Interviewer: The target is a protein kinase domain from a jawed vertebrate, and the binder is a nanobody.

Target: INLVVRQSLPNIYDGYMHGQFAIVKQCREKTTGLEFAAKFIKKRQSMASSRGVRREEIEREVNILQQIQHPNIVMLHDVYENRTDVVLILELVSGGELFDFLAQKESLSEEEATQFIKQILEGVNYLHARKIAHFDLKPENIMLLDKNTPLPRIKLIDFGLAHKIEAGAEFKNIFGTPEFVGKIIIYKLE

Starting nanobody: DVQLVESGGGLVQPGGSLRLSCAASGFTISDYAMGWFRQAPGKEREFIGAILRVFGTKYYAVSEKGRFTISRDNSKNTLYLQMNSLRPEDTAVYYCAARRREGPLLRRPELYDYWGQGTLVTVSS

In silico complex, binder last:
Amino acid sequence: INLVVRQSLPNIYDGYMHGQFAIVKQCREKTTGLEFAAKFIKKRQSMASSRGVRREEIEREVNILQQIQHPNIVMLHDVYENRTDVVLILELVSGGELFDFLAQKESLSEEEATQFIKQILEGVNYLHARKIAHFDLKPENIMLLDKNTPLPRIKLIDFGLAHKIEAGAEFKNIFGTPEFVGKIIIYKLE
Amino acid sequence: DVQLVESGGGLVQPGGSLRLSCAASGFTISDYAMGWFRQAPGKEREFIGAILRVFGTKYYAVSEKGRFTISRDNSKNTLYLQMNSLRPEDTAVYYCAARRREGPLLRRPELYDYWGQGTLVTVSS
Repeated sequence: INLVVRQSLPNIYDGYMHGQFAIVKQCREKTTGLEFAAKFIKKRQSMASSRGVRREEIEREVNILQQIQHPNIVMLHDVYENRTDVVLILELVSGGELFDFLAQKESLSEEEATQFIKQILEGVNYLHARKIAHFDLKPENIMLLDKNTPLPRIKLIDFGLAHKIEAGAEFKNIFGTPEFVGKIIIYKLE
Repeated sequence: DVQLVESGGGLVQPGGSLRLSCAASGFTISDYAMGWFRQAPGKEREFIGAILRVFGTKYYAVSEKGRFTISRDNSKNTLYLQMNSLRPEDTAVYYCAARRREGPLLRRPELYDYWGQGTLVTVSS
């Protein structure tokens, strides 16, 4: 079954900004009509070039995403390669950034805050149980699947810096709670 | 006319080695993720490992830990499984399979599009 990129959607960037060498477009699977996000990662064309992403870095991102299946983490569906790009076919996450959604609300109940914190922590704990460090957990990488419900589903995105951490390796305590989670609880969300 | 044909099975003594082949026709194996499964009598089909299309990354079931190696020869359109240090519990019918999508869930047989008929491997004295 072949996926066909039907449209370059300029505004897919609204939650899929994955660095200067990647562009995200909405695509549709020809045979099923299902829609996905296609992340085009530009390959480095020569050892001397500083433009593009080295193949082993792209392979690392794919390898990590291949191991993940969790409701609060973006799912990888397929991978393609053409002459200039490696293309990751990802779950379409169209609701925008969580913190932009929260900034538009007049108030946030304790129940709502608890649900969002719970979803973030469930995704983070899943990764940590598998020794996966995201290394780029920031508000821009916490997205909503669909913002048209009272309690939207949260998805962690953008594993471009993620690494699997070997047991017993020297490392800092990188598996603690992300600092921005406390901002949901304590202050108005910024 | 898509077809996968396994060969190379047979009787082997414990501790022995065997190399299975899976010849593909009607499609190009480099366009697919390719996997090996096995099924012992009375048991469900068990994932052995897979080699992915884009990067050639190999994934193995934990139980096979270093004993089995997947490879492919694109010029012969053939997938291989090298099995070393064989044990009686490795006795099974071995199947190769192909799937188009390189998503997760490589262990799920229902996500594979094409299957061979299998080759029997018997490990016994």

Where do they meet?

Designer: The nanobody's CDR2 and CDR3 loops cover a target helix spanning Arg55 to Gln67, a strand spanning His77 to Glu81, and the loop between them. Numbering is sequential along each chain, with no antibody scheme. All structures and outcomes here are computed, not measured.

Interviewer: Take Phe55Asp with Arg101Lys. The binder's Phe55 rests against target Arg55, Ile58, Glu59, Val62 and Val86, while its Arg101 forms a salt bridge with target Glu29 and touches Asp78. Is the pair predicted to be neutral for binding?

Designer: No, it's predicted to be detrimental, and no reliable pose emerges. A charged aspartate probably suits that largely hydrophobic patch poorly, but either change could be responsible.

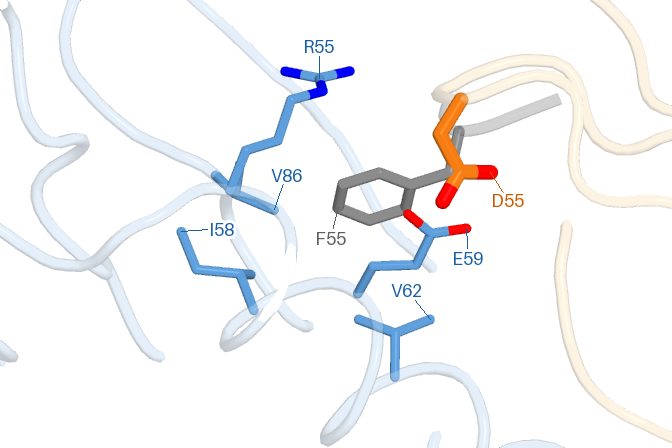
Phe55Asp laid onto the earlier pose, with the old side chain gray, the new one orange, and target Arg55, Ile58, Glu59, Val62 and Val86 blue. In every panel, a dashed line is a polar contact in that particular model; the text goes by what most predictions agree on, which may be fewer bonds.

Interviewer: In CDR3, the Glu102 backbone hydrogen-bonds to target Gln66 and Asp78, and Pro104 lies against target Met75. Is predicted binding lost with Glu102Tyr and Pro104Met?

Designer: Yes, predicted binding declines, and the nanobody's placement becomes uncertain. Adding a bulky ring while removing proline's rigidity may disturb the loop.

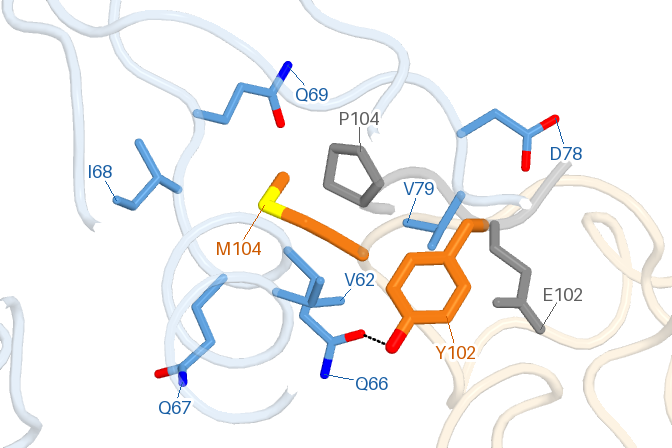
Glu102Tyr and Pro104Met, with target residues including Gln66, Gln69 and Asp78.

Interviewer: Leu111 in CDR3 has no consistent target contact. Does Leu111Lys enhance modelled binding?

Designer: No, modelled binding is essentially unaltered. Lysine makes no lasting contact either, which may explain the tolerance. The starting design remains the running best.

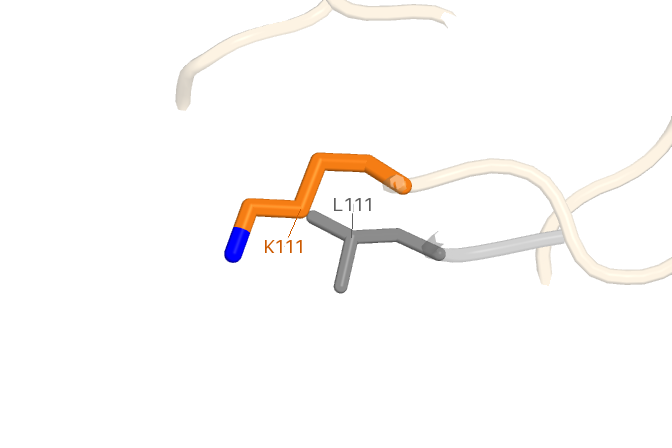
Leu111Lys, with no target residue close enough to draw.

Interviewer: Phe55Tyr adds a hydroxyl to the CDR2 ring lying against target Ile58, Val62 and Val86. Is this variant predicted to be the better binder?

Designer: No, it's predicted worse, with no dependable pose. The patch may lack room or a hydrogen-bond partner for the hydroxyl.

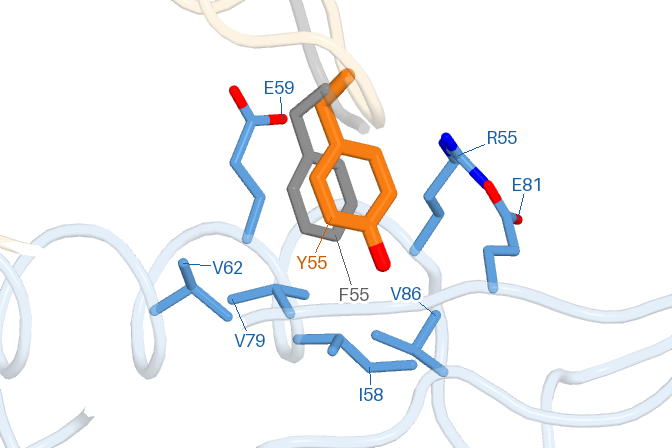
Phe55Tyr laid onto the earlier pose, with target residues including Ile58, Val62 and Val86.

Interviewer: Leu105 in CDR3 leans on target Gln69. Does Leu105Gly leave predicted affinity intact?

Designer: No, predicted affinity actually increases greatly, making this the running best. Glycine only grazes target Gln69. Binder Pro104 moves from target Met75 to Gln66, and binder Arg101 trades its salt bridge with target Glu29 for packing against His77 and a hydrogen bond to that residue's backbone. A smaller, more flexible residue may let the loop settle better.

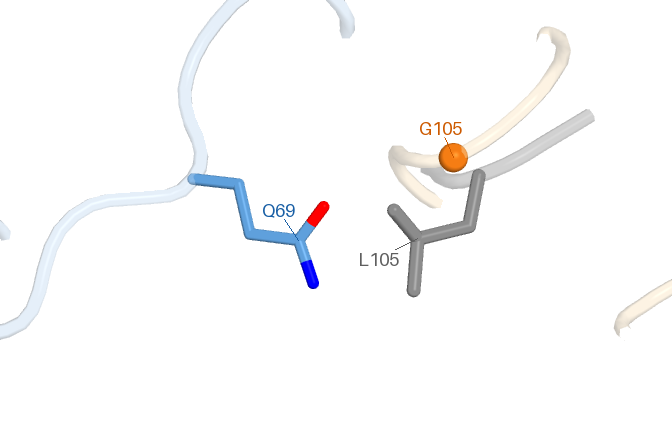
Leu105Gly beside target Gln69.

Interviewer: Neither Ala33 in CDR1 nor Arg107 in CDR3 steadily touches the target. Is Ala33Asn with Arg107Glu neutral as far as predicted binding goes?

Designer: No, it's predicted to be strongly detrimental, and no trustworthy pose remains. Direct contacts don't explain this. The charge reversal might unsettle CDR3, but this variant can't separate the changes.

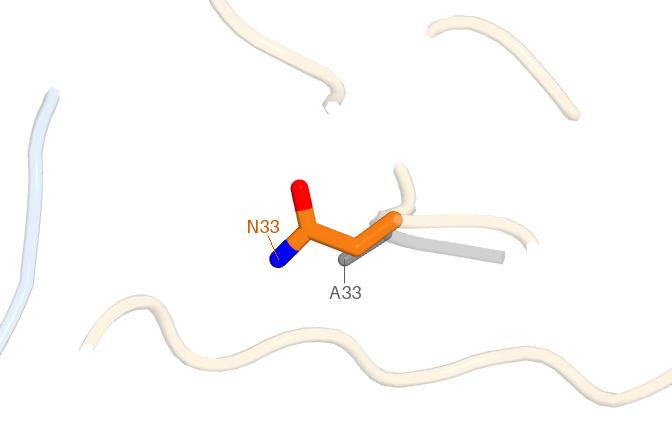
Ala33Asn, with no target residue near enough to show.

Interviewer: The binder's Glu102 bonds through its backbone to target Gln66 and Asp78. Is predicted binding lost with Glu102Gln?

Designer: No, a gain is predicted, and this becomes the running best. Gln102 keeps the backbone bond to target Asp78, loses the one to Gln66, and meets Val79. Binder Arg101 regains its salt bridge, while binder Val54 and Tyr59 lose hydrogen bonds. Glutamine plausibly helps by removing a negative charge near target Asp78 while keeping glutamate's shape.

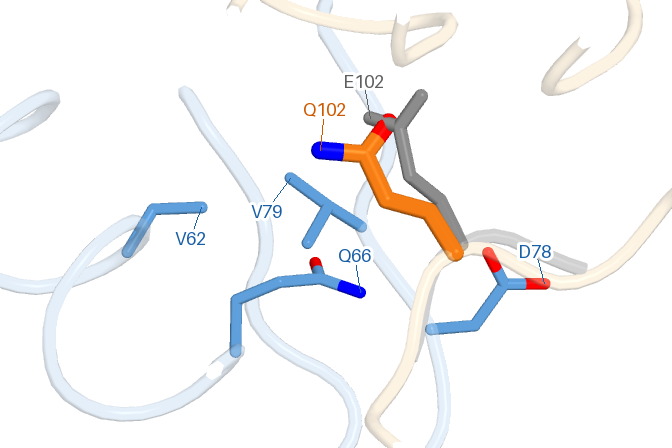
Glu102Gln with target Val62, Gln66, Asp78 and Val79.

Interviewer: Gln102Asn shortens that side chain beside target Val79, and Leu106Tyr enlarges a CDR3 residue that brushes target Gln66. Together, do they enhance modelled binding?

Designer: No, they reduce modelled binding. Asn102 makes backbone bonds to target Gln66 and Asp78 but leaves Val79, and Tyr106 presses against target Gln66. Binder Tyr59 leaves that glutamine and replaces binder Thr57 in bonding to target Asn63. Either lost reach or crowding could be the cost.

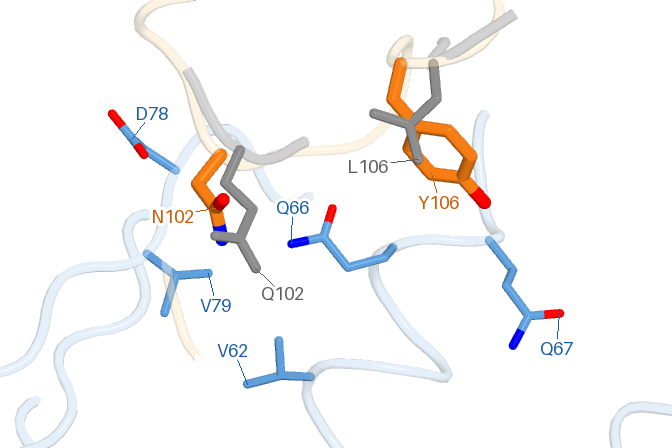
Gln102Asn and Leu106Tyr, with target residues including Gln66, Asp78 and Val79.

Interviewer: Val54 in CDR2 sits against target Val79 and Tyr80, and Arg108 in CDR3 just reaches target Gln69. Is Val54Trp with Arg108Phe predicted to be the better binder?

Designer: No, it's predicted far worse. The pose shifts, with Trp54 spreading across target Val62, Gln66 and Leu76 through Val79, while Phe108 finds no stable contact. Binder Arg53 loses its salt bridge to target Asp78 and its bond to the Val79 backbone. Tryptophan may pry CDR2 out of place despite its broad contacts, though its effect isn't isolated.

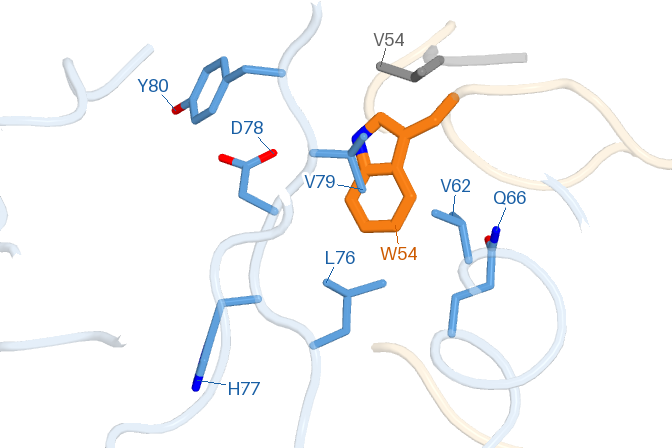
Val54Trp, with target residues including Val62, Gln66, Asp78 and Val79.

Interviewer: Arg100 in CDR3 skims target Asp78 and Tyr80. Does Arg100Lys leave computed affinity intact?

Designer: Yes, computed affinity is intact. Lysine still skims target Asp78, and binder Arg101 swaps target Glu29 for the His77 backbone. Either positive side chain seems adequate at this edge, and the running best keeps arginine.

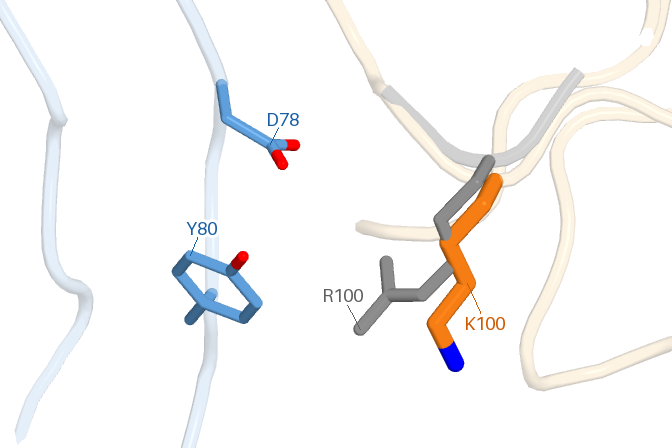
Arg100Lys beside target Asp78 and Tyr80.

Interviewer: Now combine Arg100Lys, at that same edge, with Ala33Asn, where the binder's alanine has no steady target contact. Is predicted binding lost?

Designer: No, predicted binding improves, and both changes enter the running best. The contacts change as they do with Arg100Lys alone, which points to Asn33 as the useful addition. It has no steady target contact either, so any help is presumably indirect, perhaps through supporting the loops.

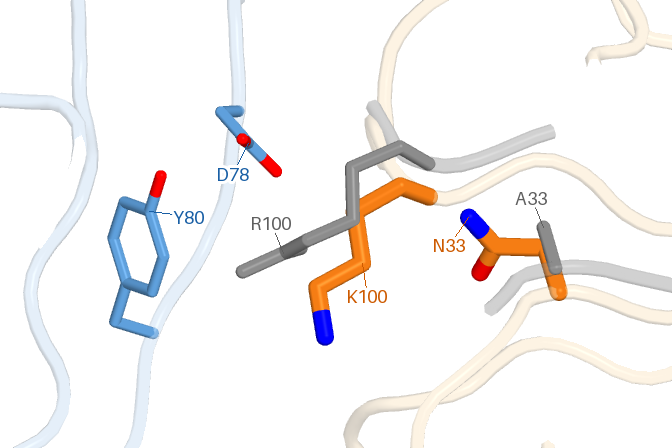
Arg100Lys and Ala33Asn, with target Asp78 and Tyr80.

Interviewer: The binder's Gln102 holds target Asp78 through its backbone and touches Val79. Does Gln102His enhance modelled binding?

Designer: No, it reduces modelled binding. Histidine keeps those contacts and adds a hydrogen bond to target Gln66, while binder Val54 loses target Tyr80. A rigid ring may fit less comfortably than flexible glutamine.

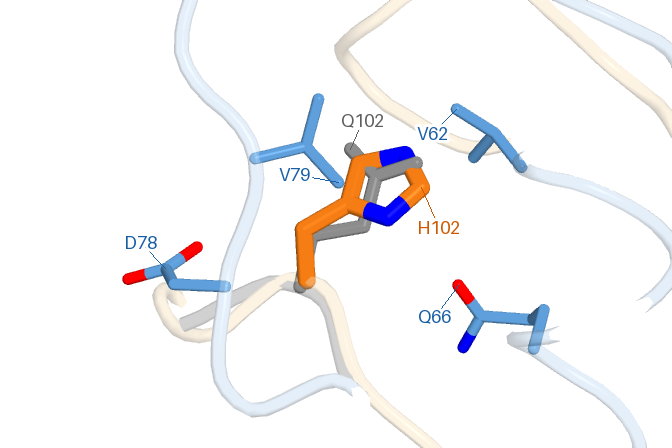
Gln102His with target Val62, Gln66, Asp78 and Val79.

Interviewer: Gln102Tyr replaces the same glutamine beside target Asp78 and Val79. Is this variant predicted to be the better binder?

Designer: No, it's predicted worse. Tyrosine keeps the backbone bond and contacts target Val62, Leu76, Asp78 and Val79. However, binder Arg101 loses its bond to the target His77 backbone, and binder Tyr59 leaves target Gln66. Again, a ring seems to gain contacts at its neighbors' expense.

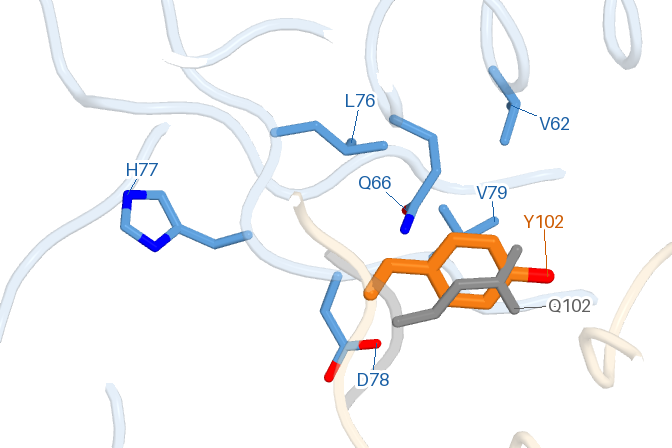
Gln102Tyr, with target residues including Val62, Leu76, Asp78 and Val79.

Interviewer: The binder's Arg101 now hydrogen-bonds to target His77 and lies along Asp78, while its Pro104 nestles against target Gln69 and Leu76. Do Arg101Lys and Pro104Glu together make a better predicted binder?

Designer: No, the variant is predicted far worse, without a reliable pose. Lysine may fail to reproduce arginine's hydrogen bonds, and glutamate may loosen the loop or put charge against target Leu76. Their contributions can't be separated.

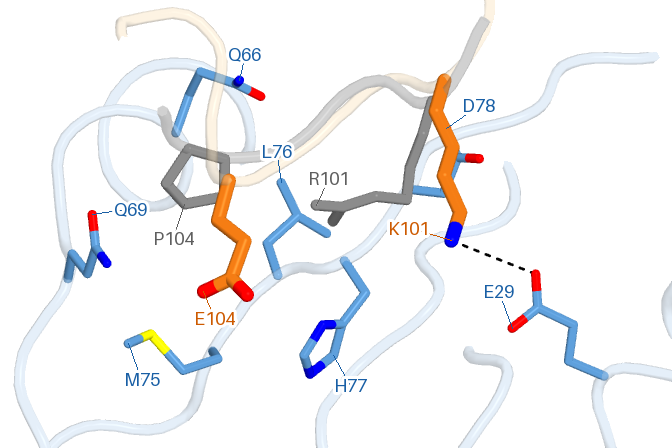
Pro104Glu and Arg101Lys, with target residues including Gln69, Leu76, His77 and Asp78.

Interviewer: The binder's Lys100 lightly touches target Asp78. Does reverting it with Lys100Arg leave predicted affinity intact?

Designer: Yes, predicted affinity is intact. Arginine makes the same light contact, although binder Val54 loses target Tyr80. This supports Asn33 as the source of the earlier gain. The running best keeps lysine.

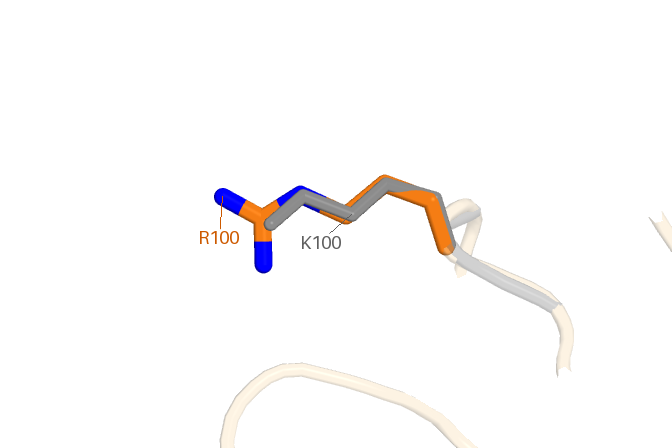
Lys100Arg, with no target residue close enough to draw.

Interviewer: The binder's Phe55 still covers target Arg55, Ile58, Glu59, Val62 and Val86. Is Phe55Lys a neutral change for predicted binding?

Designer: No, it's predicted to be severely detrimental. The nanobody adopts a different pose, with Lys55 forming a salt bridge to target Glu97. The original patch probably can't accommodate a charge in place of the nonpolar ring.

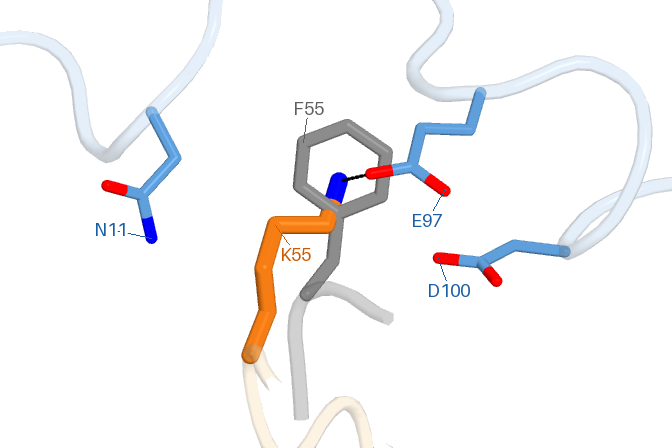
Phe55Lys, with the old binder laid onto the new pose beside target Asn11, Glu97 and Asp100.

Interviewer: Which design is best overall?

Designer: The one carrying Ala33Asn, Arg100Lys, Glu102Gln and Leu105Gly. It's predicted to bind far better than the start, with a confidently modelled interface.

Final nanobody: DVQLVESGGGLVQPGGSLRLSCAASGFTISDYNMGWFRQAPGKEREFIGAILRVFGTKYYAVSEKGRFTISRDNSKNTLYLQMNSLRPEDTAVYYCAARKRQGPGLRRPELYDYWGQGTLVTVSS

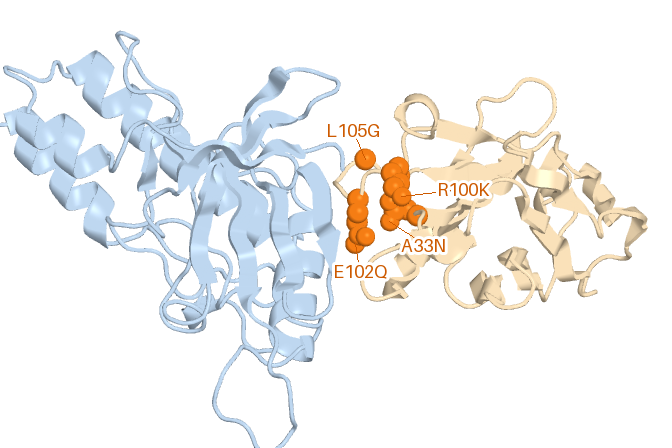
The final complex, with the target pale blue, the binder pale orange, and side chains that differ from the start as orange spheres.

Interviewer: What does this target want from a binder?

Designer: In CDR2, the predictions favor an unmodified phenylalanine at 55 against target Ile58, Val62 and Val86. They also favor designs that keep Arg53 paired with target Asp78 and compact Val54 against the strand, while binder Leu52, Thr57 and Tyr59 line the helix.

In CDR3, they favor arginine at 101 bonding to target His77, neutral, flexible glutamine at 102, proline at 104 and glycine at 105, though the arginine and proline are only replaced in paired changes. Asparagine at 33 in CDR1 appears to help indirectly, and position 100 accepts lysine or arginine.

The predictions argue against a hydroxyl or charge at binder position 55 and against rings or negative charge at 102. Less certainly, they disfavor bulk at 54 and charge reversal at 107. Extra contacts at one position tend not to pay when the neighboring loops lose theirs.